User: What surface does this nanobody cover on its target, an HTH luxR-type domain-containing protein from Acetobacter?

Target: MTPSVRFPRQAKISCLLTEGLSIKEAALKMGISEGTARQMVKEIFARLEINSQNKLISFVKSVNFIC

Starting binder: QVQLQESGGGLVQAGGSLRLSCAASERRVILAIKGWFRQGPGKEREFAAAIKLPDGTTYYADSVKGRFTISRDNDKNTVYLQMNSLKPDDTAVYYCAASSVSPRLGGLTEENFEYWGQGTQVTVSS

The two are predicted to dock like this:
């Protein structure tokens, strides 16, 4: 079963950042603008109440998230 | 969908302890918060405790503060509720709940939690 449609792109960008891509590189891979990608990351930070990309990456790894 | 499975419920004497566990089977949804609600006989379901998964911040209802401790093991996608000094009023079905969005601004209420377990019965006898 797939996750909710509402968050699939947030999961995808989180996985790309965890693989070591920059936001710019993740945006290119997703076919979206860098501005859109930065807005997604901002929304993820708000949703999780975290304040850095490193904290996002660390958290995604800690929960053994399946990309 | 995220499936939450509670365990550890049962019958215990007043003053005793129980530890509830809540495991999530799905690893393709990033969860922000997990917690416990409880519903006593003839009562509405009420918040008991919650923990933010990224940083471990905890929240407790006044009725359980000092007696209940919530903790997490992110590696196992599991949250625990250690219940000490149990009272007959703690008798309830305990539900694990989770959300992909922190409900900080919306409060720790039922409508802010997206995923729910089936519940586990805790009965505290006098």
């Amino acid at each position: 079963m797939t996750p909710s449609v509402r968050f699939p792109r947030q999961a995808k960008i989180s996985c790309l950042l965890t693989e070591g891509l920059s936001i710019k590189e993740a945006a290119l891979k997703m076919g979206i603008s860098e501005g859109t990608a930065r807005q997604m990351v901002k929304e993820i930070f708000a949703r999780l109440e975290i304040n850095s990309q490193n904290k996002l990456i660390s958290f995604v790894k800690s929960v053994n998230f399946i990309c | 969908q995220v499936q939450l499975q509670e365990s550890g419920g049962g019958l215990v004497q007043a003053g005793g302890s129980l530890r509830l566990s809540c495991a999530a089977s799905e690893r393709r949804v990033i969860l922000a918060i997990k917690g416990w609600f409880r519903q006593g006989p003839g009562k509405e379901r009420e918040f008991a405790a919650a923990i933010k998964l990224p940083d471990g911040t905890t929240y407790y209802a006044d009725s359980v503060k000092g007696r209940f401790t919530i903790s997490r093991d992110n590696d196992k996608n599991t949250v625990y509720l250690q219940m000490n000094s149990l009272k007959p009023d703690d008798t309830a079905v305990y539900y694990c709940a989770a959300s992909s969005v922190s409900p900080r601004l919306g409060g720790l209420t039922e409508e802010n939690f997206e995923y729910w377990g089936q519940g586990t019965q805790v009965t505290v006898s006098s």

Model: It covers a largely hydrophobic patch of helices and loops, including the target's L48, I50, F59 and F65, bordered by the charged R47 and E49. Numbering runs sequentially along each chain, without an antibody scheme. All structures and binding effects here are model predictions, not experimental findings.

User: Would the binder hold on more firmly with L31E?

Model: No, far less firmly, the predictions say. The binder's L31, in CDR1, only grazes the target's L48 and F59, yet glutamate leaves no reliable pose. Perhaps leucine supports the loop, or charge is unwelcome beside this greasy patch.

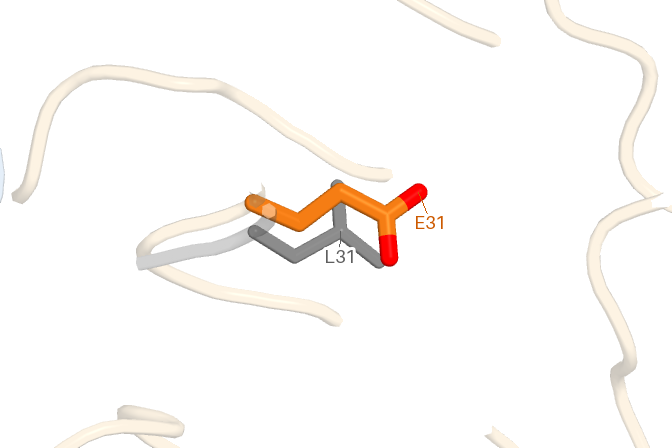
L31E, with no target residue close enough to draw; close-ups show old side chains gray, new ones orange and target residues blue. The close-ups each come from a single predicted structure, whose polar contacts are dashed; some don't hold up in repeat predictions, and the text doesn't count them.

User: Is E26R/I30L/P54S/S100T harmful or helpful?

Model: Neither, by prediction, so the starting design remains the incumbent. Leucine at 30 keeps isoleucine's contacts and adds the target's A11, V60 and R47. Serine at 54 hydrogen-bonds to the target's L48 backbone, threonine at 100 reaches its F7, and position 26 stays unengaged. Losses at the binder's R27 and D75 may offset these gains.

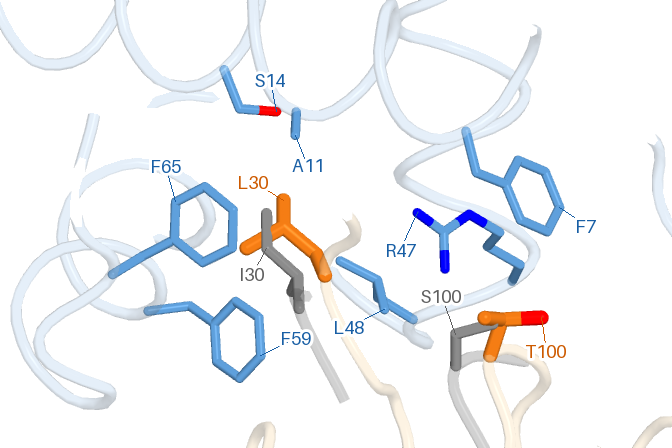
I30L and S100T with target F7, A11, R47, L48, F59 and F65.

User: What does R27E/R28G/L31F/R104Q do to affinity?

Model: It sharply reduces predicted affinity, and no convincing complex forms. In the incumbent, both CDR1 arginines lean on the target's I66, R27 hydrogen-bonds to its backbone, and the binder's R104 forms a salt bridge with target E49. Glutamine cannot keep that charge pairing, but any of the edits could be responsible.

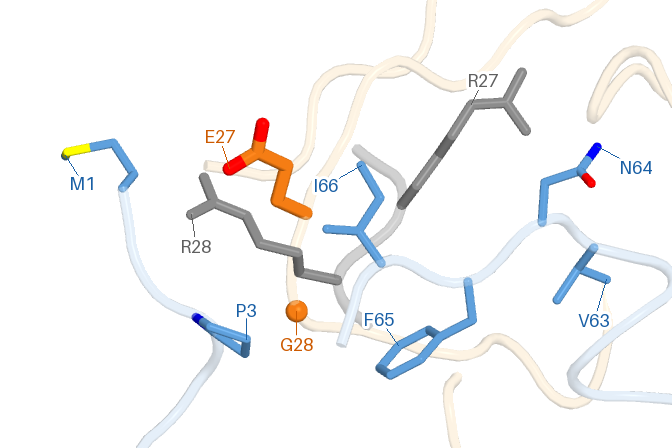
R28G and R27E, laid onto the earlier pose, near target V63, N64, F65 and I66.

User: True or false: E26T/R28S/L31P/K52Q strengthens binding.

Model: False; modelled binding gets much weaker, with no dependable pose. K52Q removes CDR2's salt bridge to the target's E49, R28S shortens a side chain resting on its I66, and proline may distort CDR1. Their effects cannot be separated.

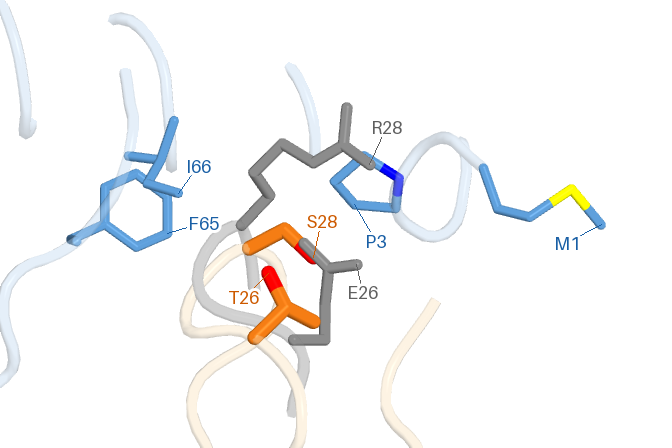
R28S and E26T, laid onto the earlier pose, near target M1, P3, F65 and I66.

User: How does binding shift, if at all, with S100V/V101T?

Model: It shifts upward in the predictions, making this the incumbent. In CDR3, valine at 100 keeps the backbone hydrogen bond to the target's R47 and adds hydrophobic contact with its F7. Threonine at 101 lies against R47 as valine did, and the binder's S102 gains a hydrogen bond to R47's backbone. Covering F7 plausibly helps, though neither edit is tested alone.

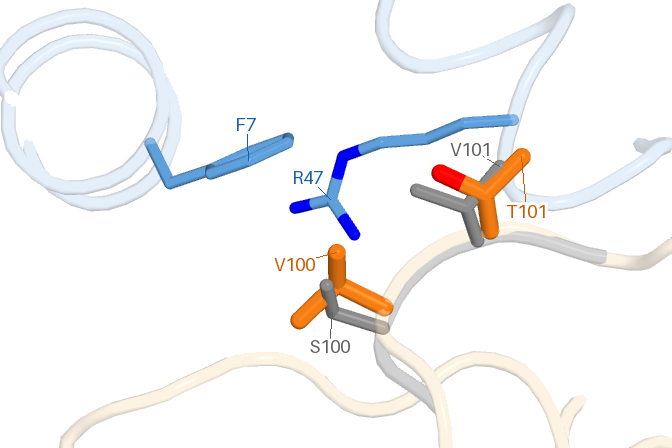
S100V and V101T with target F7 and R47.

User: Would R28S/E114L give a firmer hold?

Model: No, a far looser one is expected, and the pose becomes uncertain. The binder's R28 rests on the target's I66 in the starting design, while E114 in CDR3 has no steady target contact. Replacing E114 might disturb the binder's own loop, but the contacts don't settle the cause.

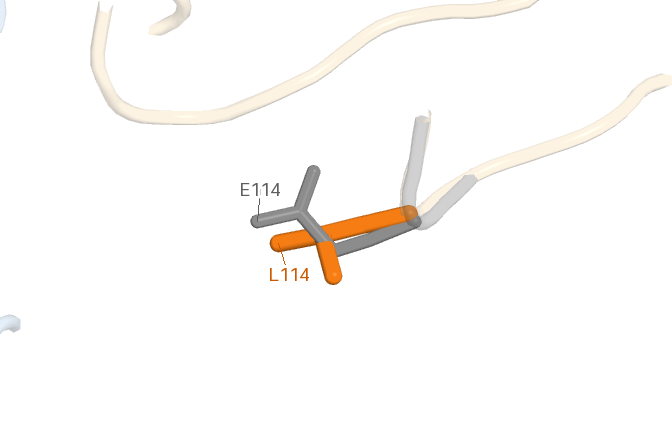
E114L, laid onto the earlier pose, with no target residue close enough to draw.

User: Does I30W/L31N/A32P/L53E help or harm?

Model: It harms predicted binding badly, leaving no credible placement. The binder's I30 sits against the target's L48, F59 and F65, with A32 on L48 and L53 on F59. Bulk, polarity, backbone restriction and charge all arrive around this hydrophobic center together, so no single edit can be blamed.

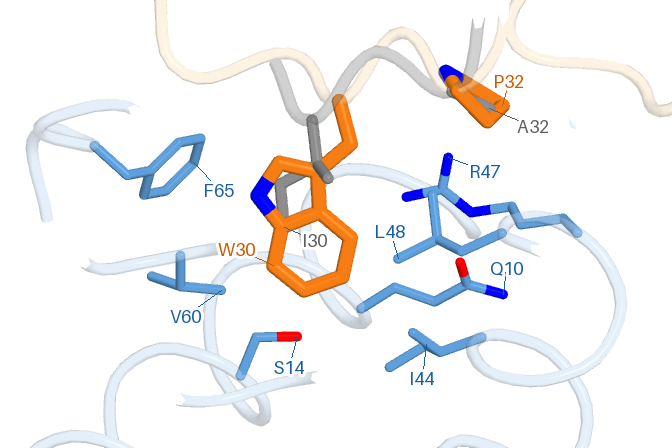
I30W and A32P, laid onto the earlier pose, near target S14, R47, L48, V60 and F65.

User: What happens to affinity with R27V/I30V/T101I/P103S?

Model: Computed affinity falls steeply, and the binder finds no settled position. Valine offers less reach than R27 toward the target's I66, and less filling than I30 against its L48, F59 and F65. The CDR3 edits alter residues beside target R47 and E49, so the cause may lie in either loop.

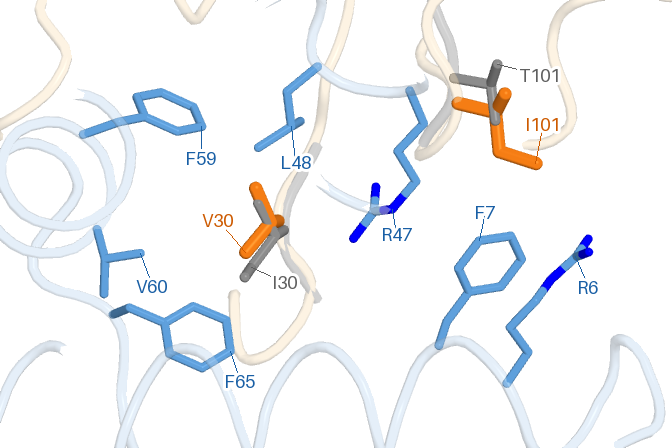
I30V and T101I, laid onto the earlier pose, near target F7, R47, L48, F59 and F65.

User: True or false: P54W improves binding.

Model: False; predicted binding is essentially unchanged, and the incumbent stays. Tryptophan keeps proline's contacts with the target's I50 and F59 and reaches its K55. Elsewhere, the binder's E26 and V29 gain contacts while A32 and D75 lose some. This CDR2 position seems to have room for bulk without rewarding it.

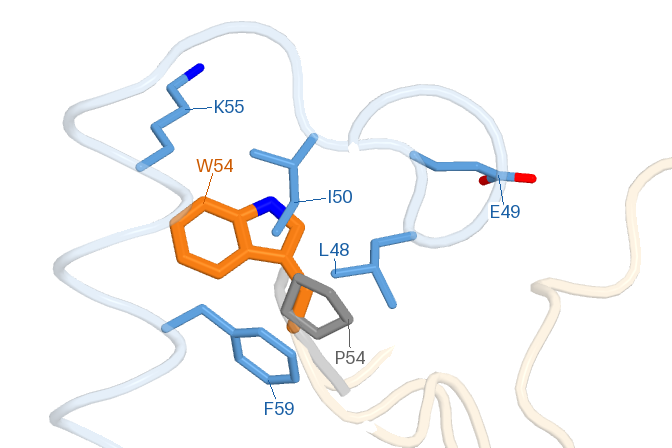
P54W with target L48, E49, I50, K55 and F59.

User: Which way does binding move with L31P/P54A?

Model: Far downward, as modelled, with no trustworthy pose. Alanine offers less surface than proline to the target's I50 and F59, but the small serine was tolerated at 54 earlier. That makes proline at 31, which removes a backbone hydrogen-bond donor from CDR1, the likelier suspect.

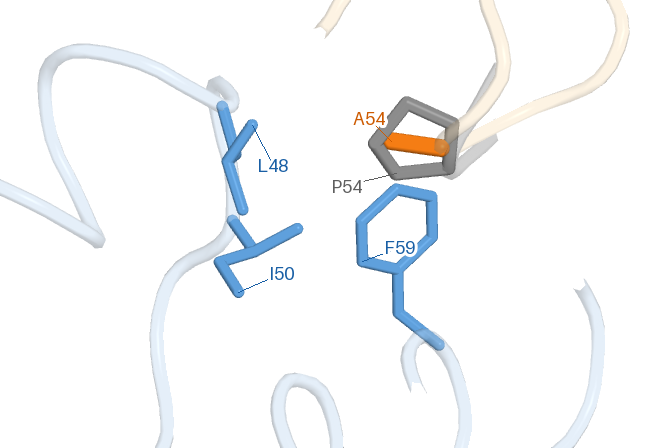
P54A with target L48, I50 and F59.

User: Would I30R tighten the binder's grip?

Model: No, the predicted grip is far weaker, and no stable arrangement emerges. Isoleucine nestles among the target's L48, F59 and F65, where arginine would probably bury an unpaired charge. This lone edit, alongside the tolerated leucine, suggests position 30 needs a hydrophobic side chain.

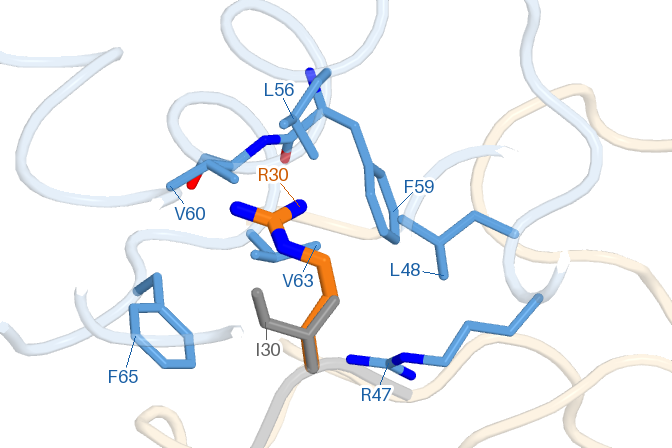
I30R, laid onto the earlier pose, near target R47, L48, F59, V60 and F65.

User: Is L53E helpful or harmful?

Model: Very harmful, according to the model, which cannot place the binder reliably. Leucine in CDR2 lies on the target's F59. A carboxylate there would likely shed water without finding a charged partner, and this edit suffices for the loss.

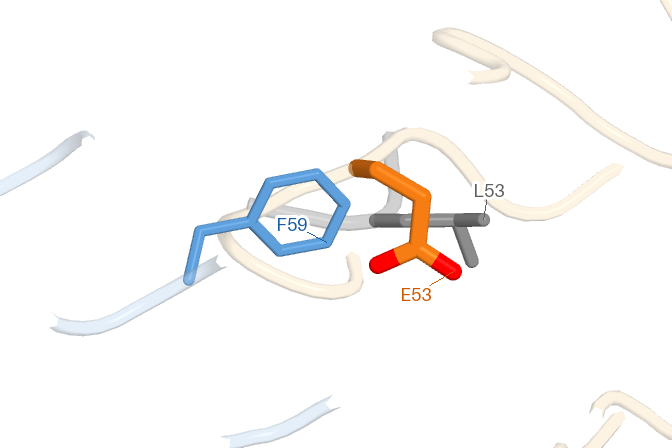
L53E with target F59.

User: How does V29N/I30V/P54A/S102L affect affinity?

Model: It greatly lowers expected affinity, with no clear docking. Position 29, which brushes the target's F65, turns polar, and hydrophobic residues 30 and 54 shrink. Leucine at 102 also loses serine's side-chain hydrogen bond to the target's R47 backbone. I30V appears in another large loss, but never alone.

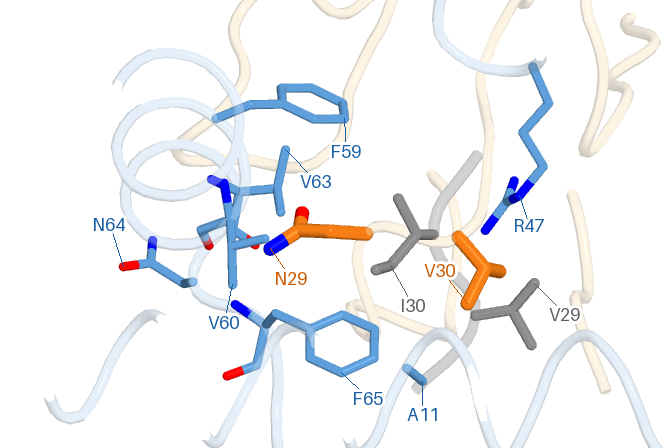
I30V and V29N, laid onto the earlier pose, near target A11, F59, V60, V63 and F65.

User: True or false: A32P makes binding stronger.

Model: False; computed binding is much weaker and the pose is in doubt. The binder's alanine touches the target's L48. Proline is also nonpolar, so its ring and constrained backbone are the likelier problem, perhaps displacing nearby I30.

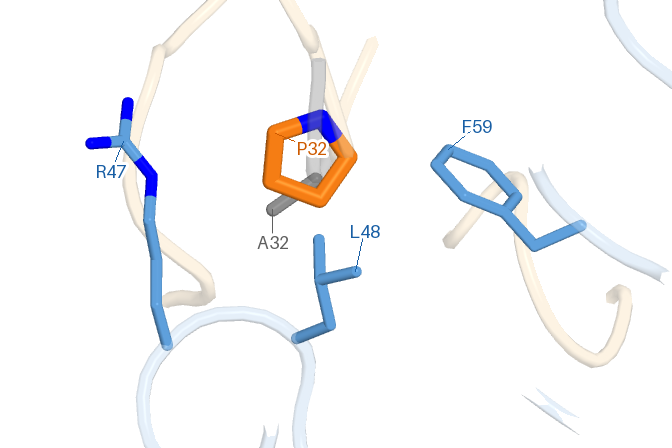
A32P with target R47, L48 and F59.

User: Does binding shift with R28S/K34R/P54V/S102A?

Model: It is predicted to shift upward, and this becomes the incumbent. Valine at 54 keeps the target's I50 and F59 covered. Alanine at 102 loses serine's side-chain hydrogen bond but retains backbone pairing with target R47. Serine at 28 gives up the target's I66, the binder's V29 settles on F7, and position 34 stays out of contact.

No edit earns the credit alone. R28S is evidently tolerable here, which points toward E114L in their earlier joint loss.

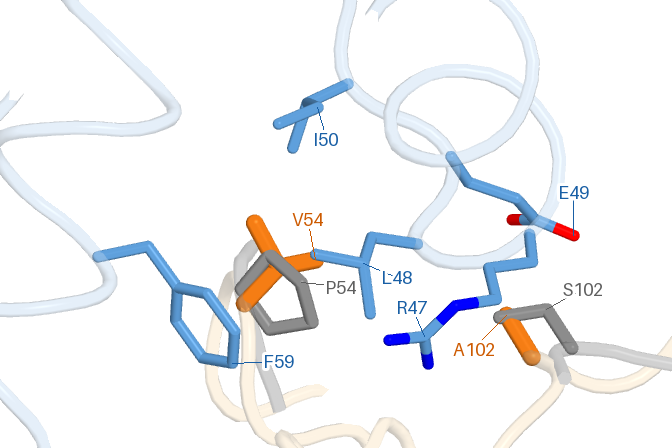
S102A and P54V with target R47, L48, E49, I50 and F59.

User: Would the binder cling more firmly with S28G/L31I/L53Y/P103D?

Model: No, much less firmly in the predictions. Positions 28, 31 and 103 still only skim the target, and tyrosine at 53 keeps the target's F59 while taking up V63, which the binder's N74 loses. These modest changes don't explain so large a drop. Glycine's flexibility, or aspartate near the target's acidic E49, might contribute.

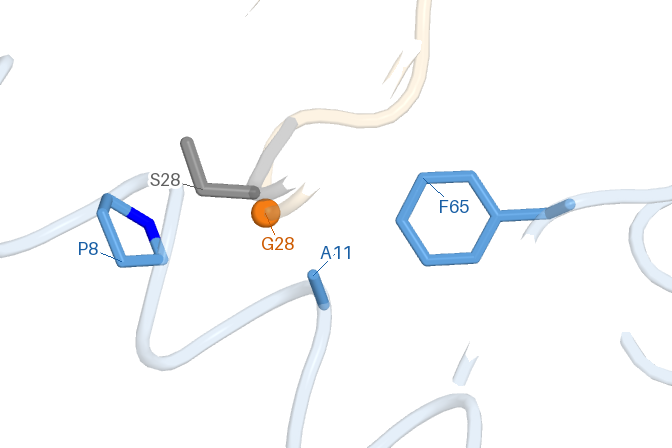
S28G with target P8, A11 and F65.

User: Is E26H harmful or helpful?

Model: Helpful, the model indicates, so it is carried forward. Neither glutamate nor histidine at this CDR1 position makes steady contact with the target. Removing a negative charge might influence the loop, but the contacts don't explain the gain.

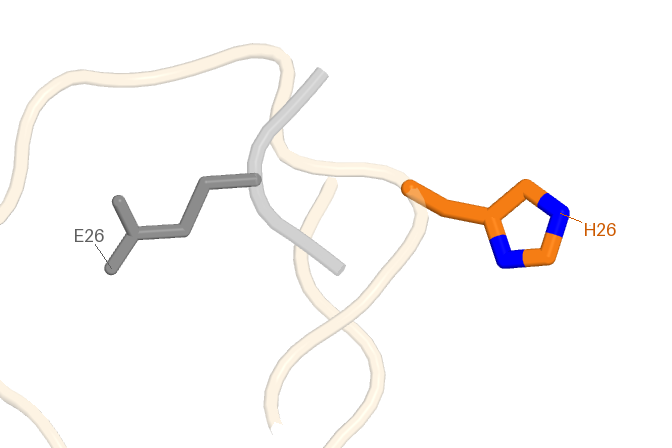
E26H, with the old binder laid onto the new pose and no target residue close enough to draw.

User: Which design comes out best, and what does this target want?

Model: The best carries E26H/R28S/K34R/P54V/S100V/V101T/S102A and is predicted to bind far better than the start, with a confidently modelled interface.

Final binder: QVQLQESGGGLVQAGGSLRLSCAASHRSVILAIRGWFRQGPGKEREFAAAIKLVDGTTYYADSVKGRFTISRDNDKNTVYLQMNSLKPDDTAVYYCAASVTAPRLGGLTEENFEYWGQGTQVTVSS

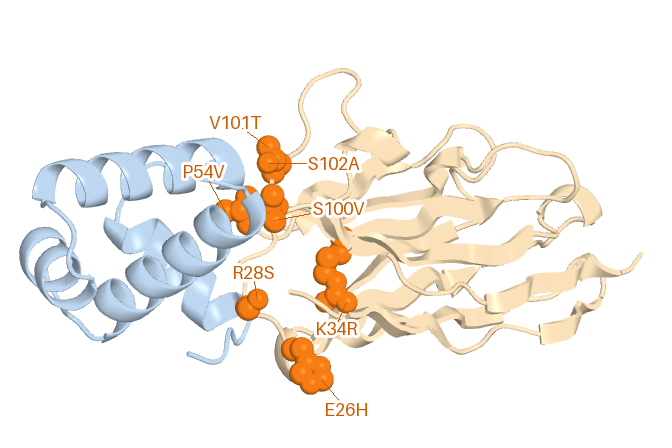
The final complex, with the target pale blue, the binder pale orange and side chains that differ from the start as orange spheres.

The predictions favor a hydrophobic center: isoleucine or perhaps leucine at binder position 30 against the target's L48, F59 and F65, and leucine at 53 on F59. Position 54 is more permissive, with valine covering target I50 and F59 in the best design. The binder's V29 and V100 extend nonpolar coverage to target F7.

Around that center, the favored design uses the backbone of binder residues 100 and 102 to hydrogen-bond with target R47, and a positive K52 to pair with E49. The binder's R27 and N74 bond to the target's backbone along S62 to N64. These contacts are not tested individually.

The predictions argue against arginine at 30, glutamate at 31 or 53, and proline at 32. They also favor keeping L31, since every variant replacing it fares far worse despite its slight contact with the target.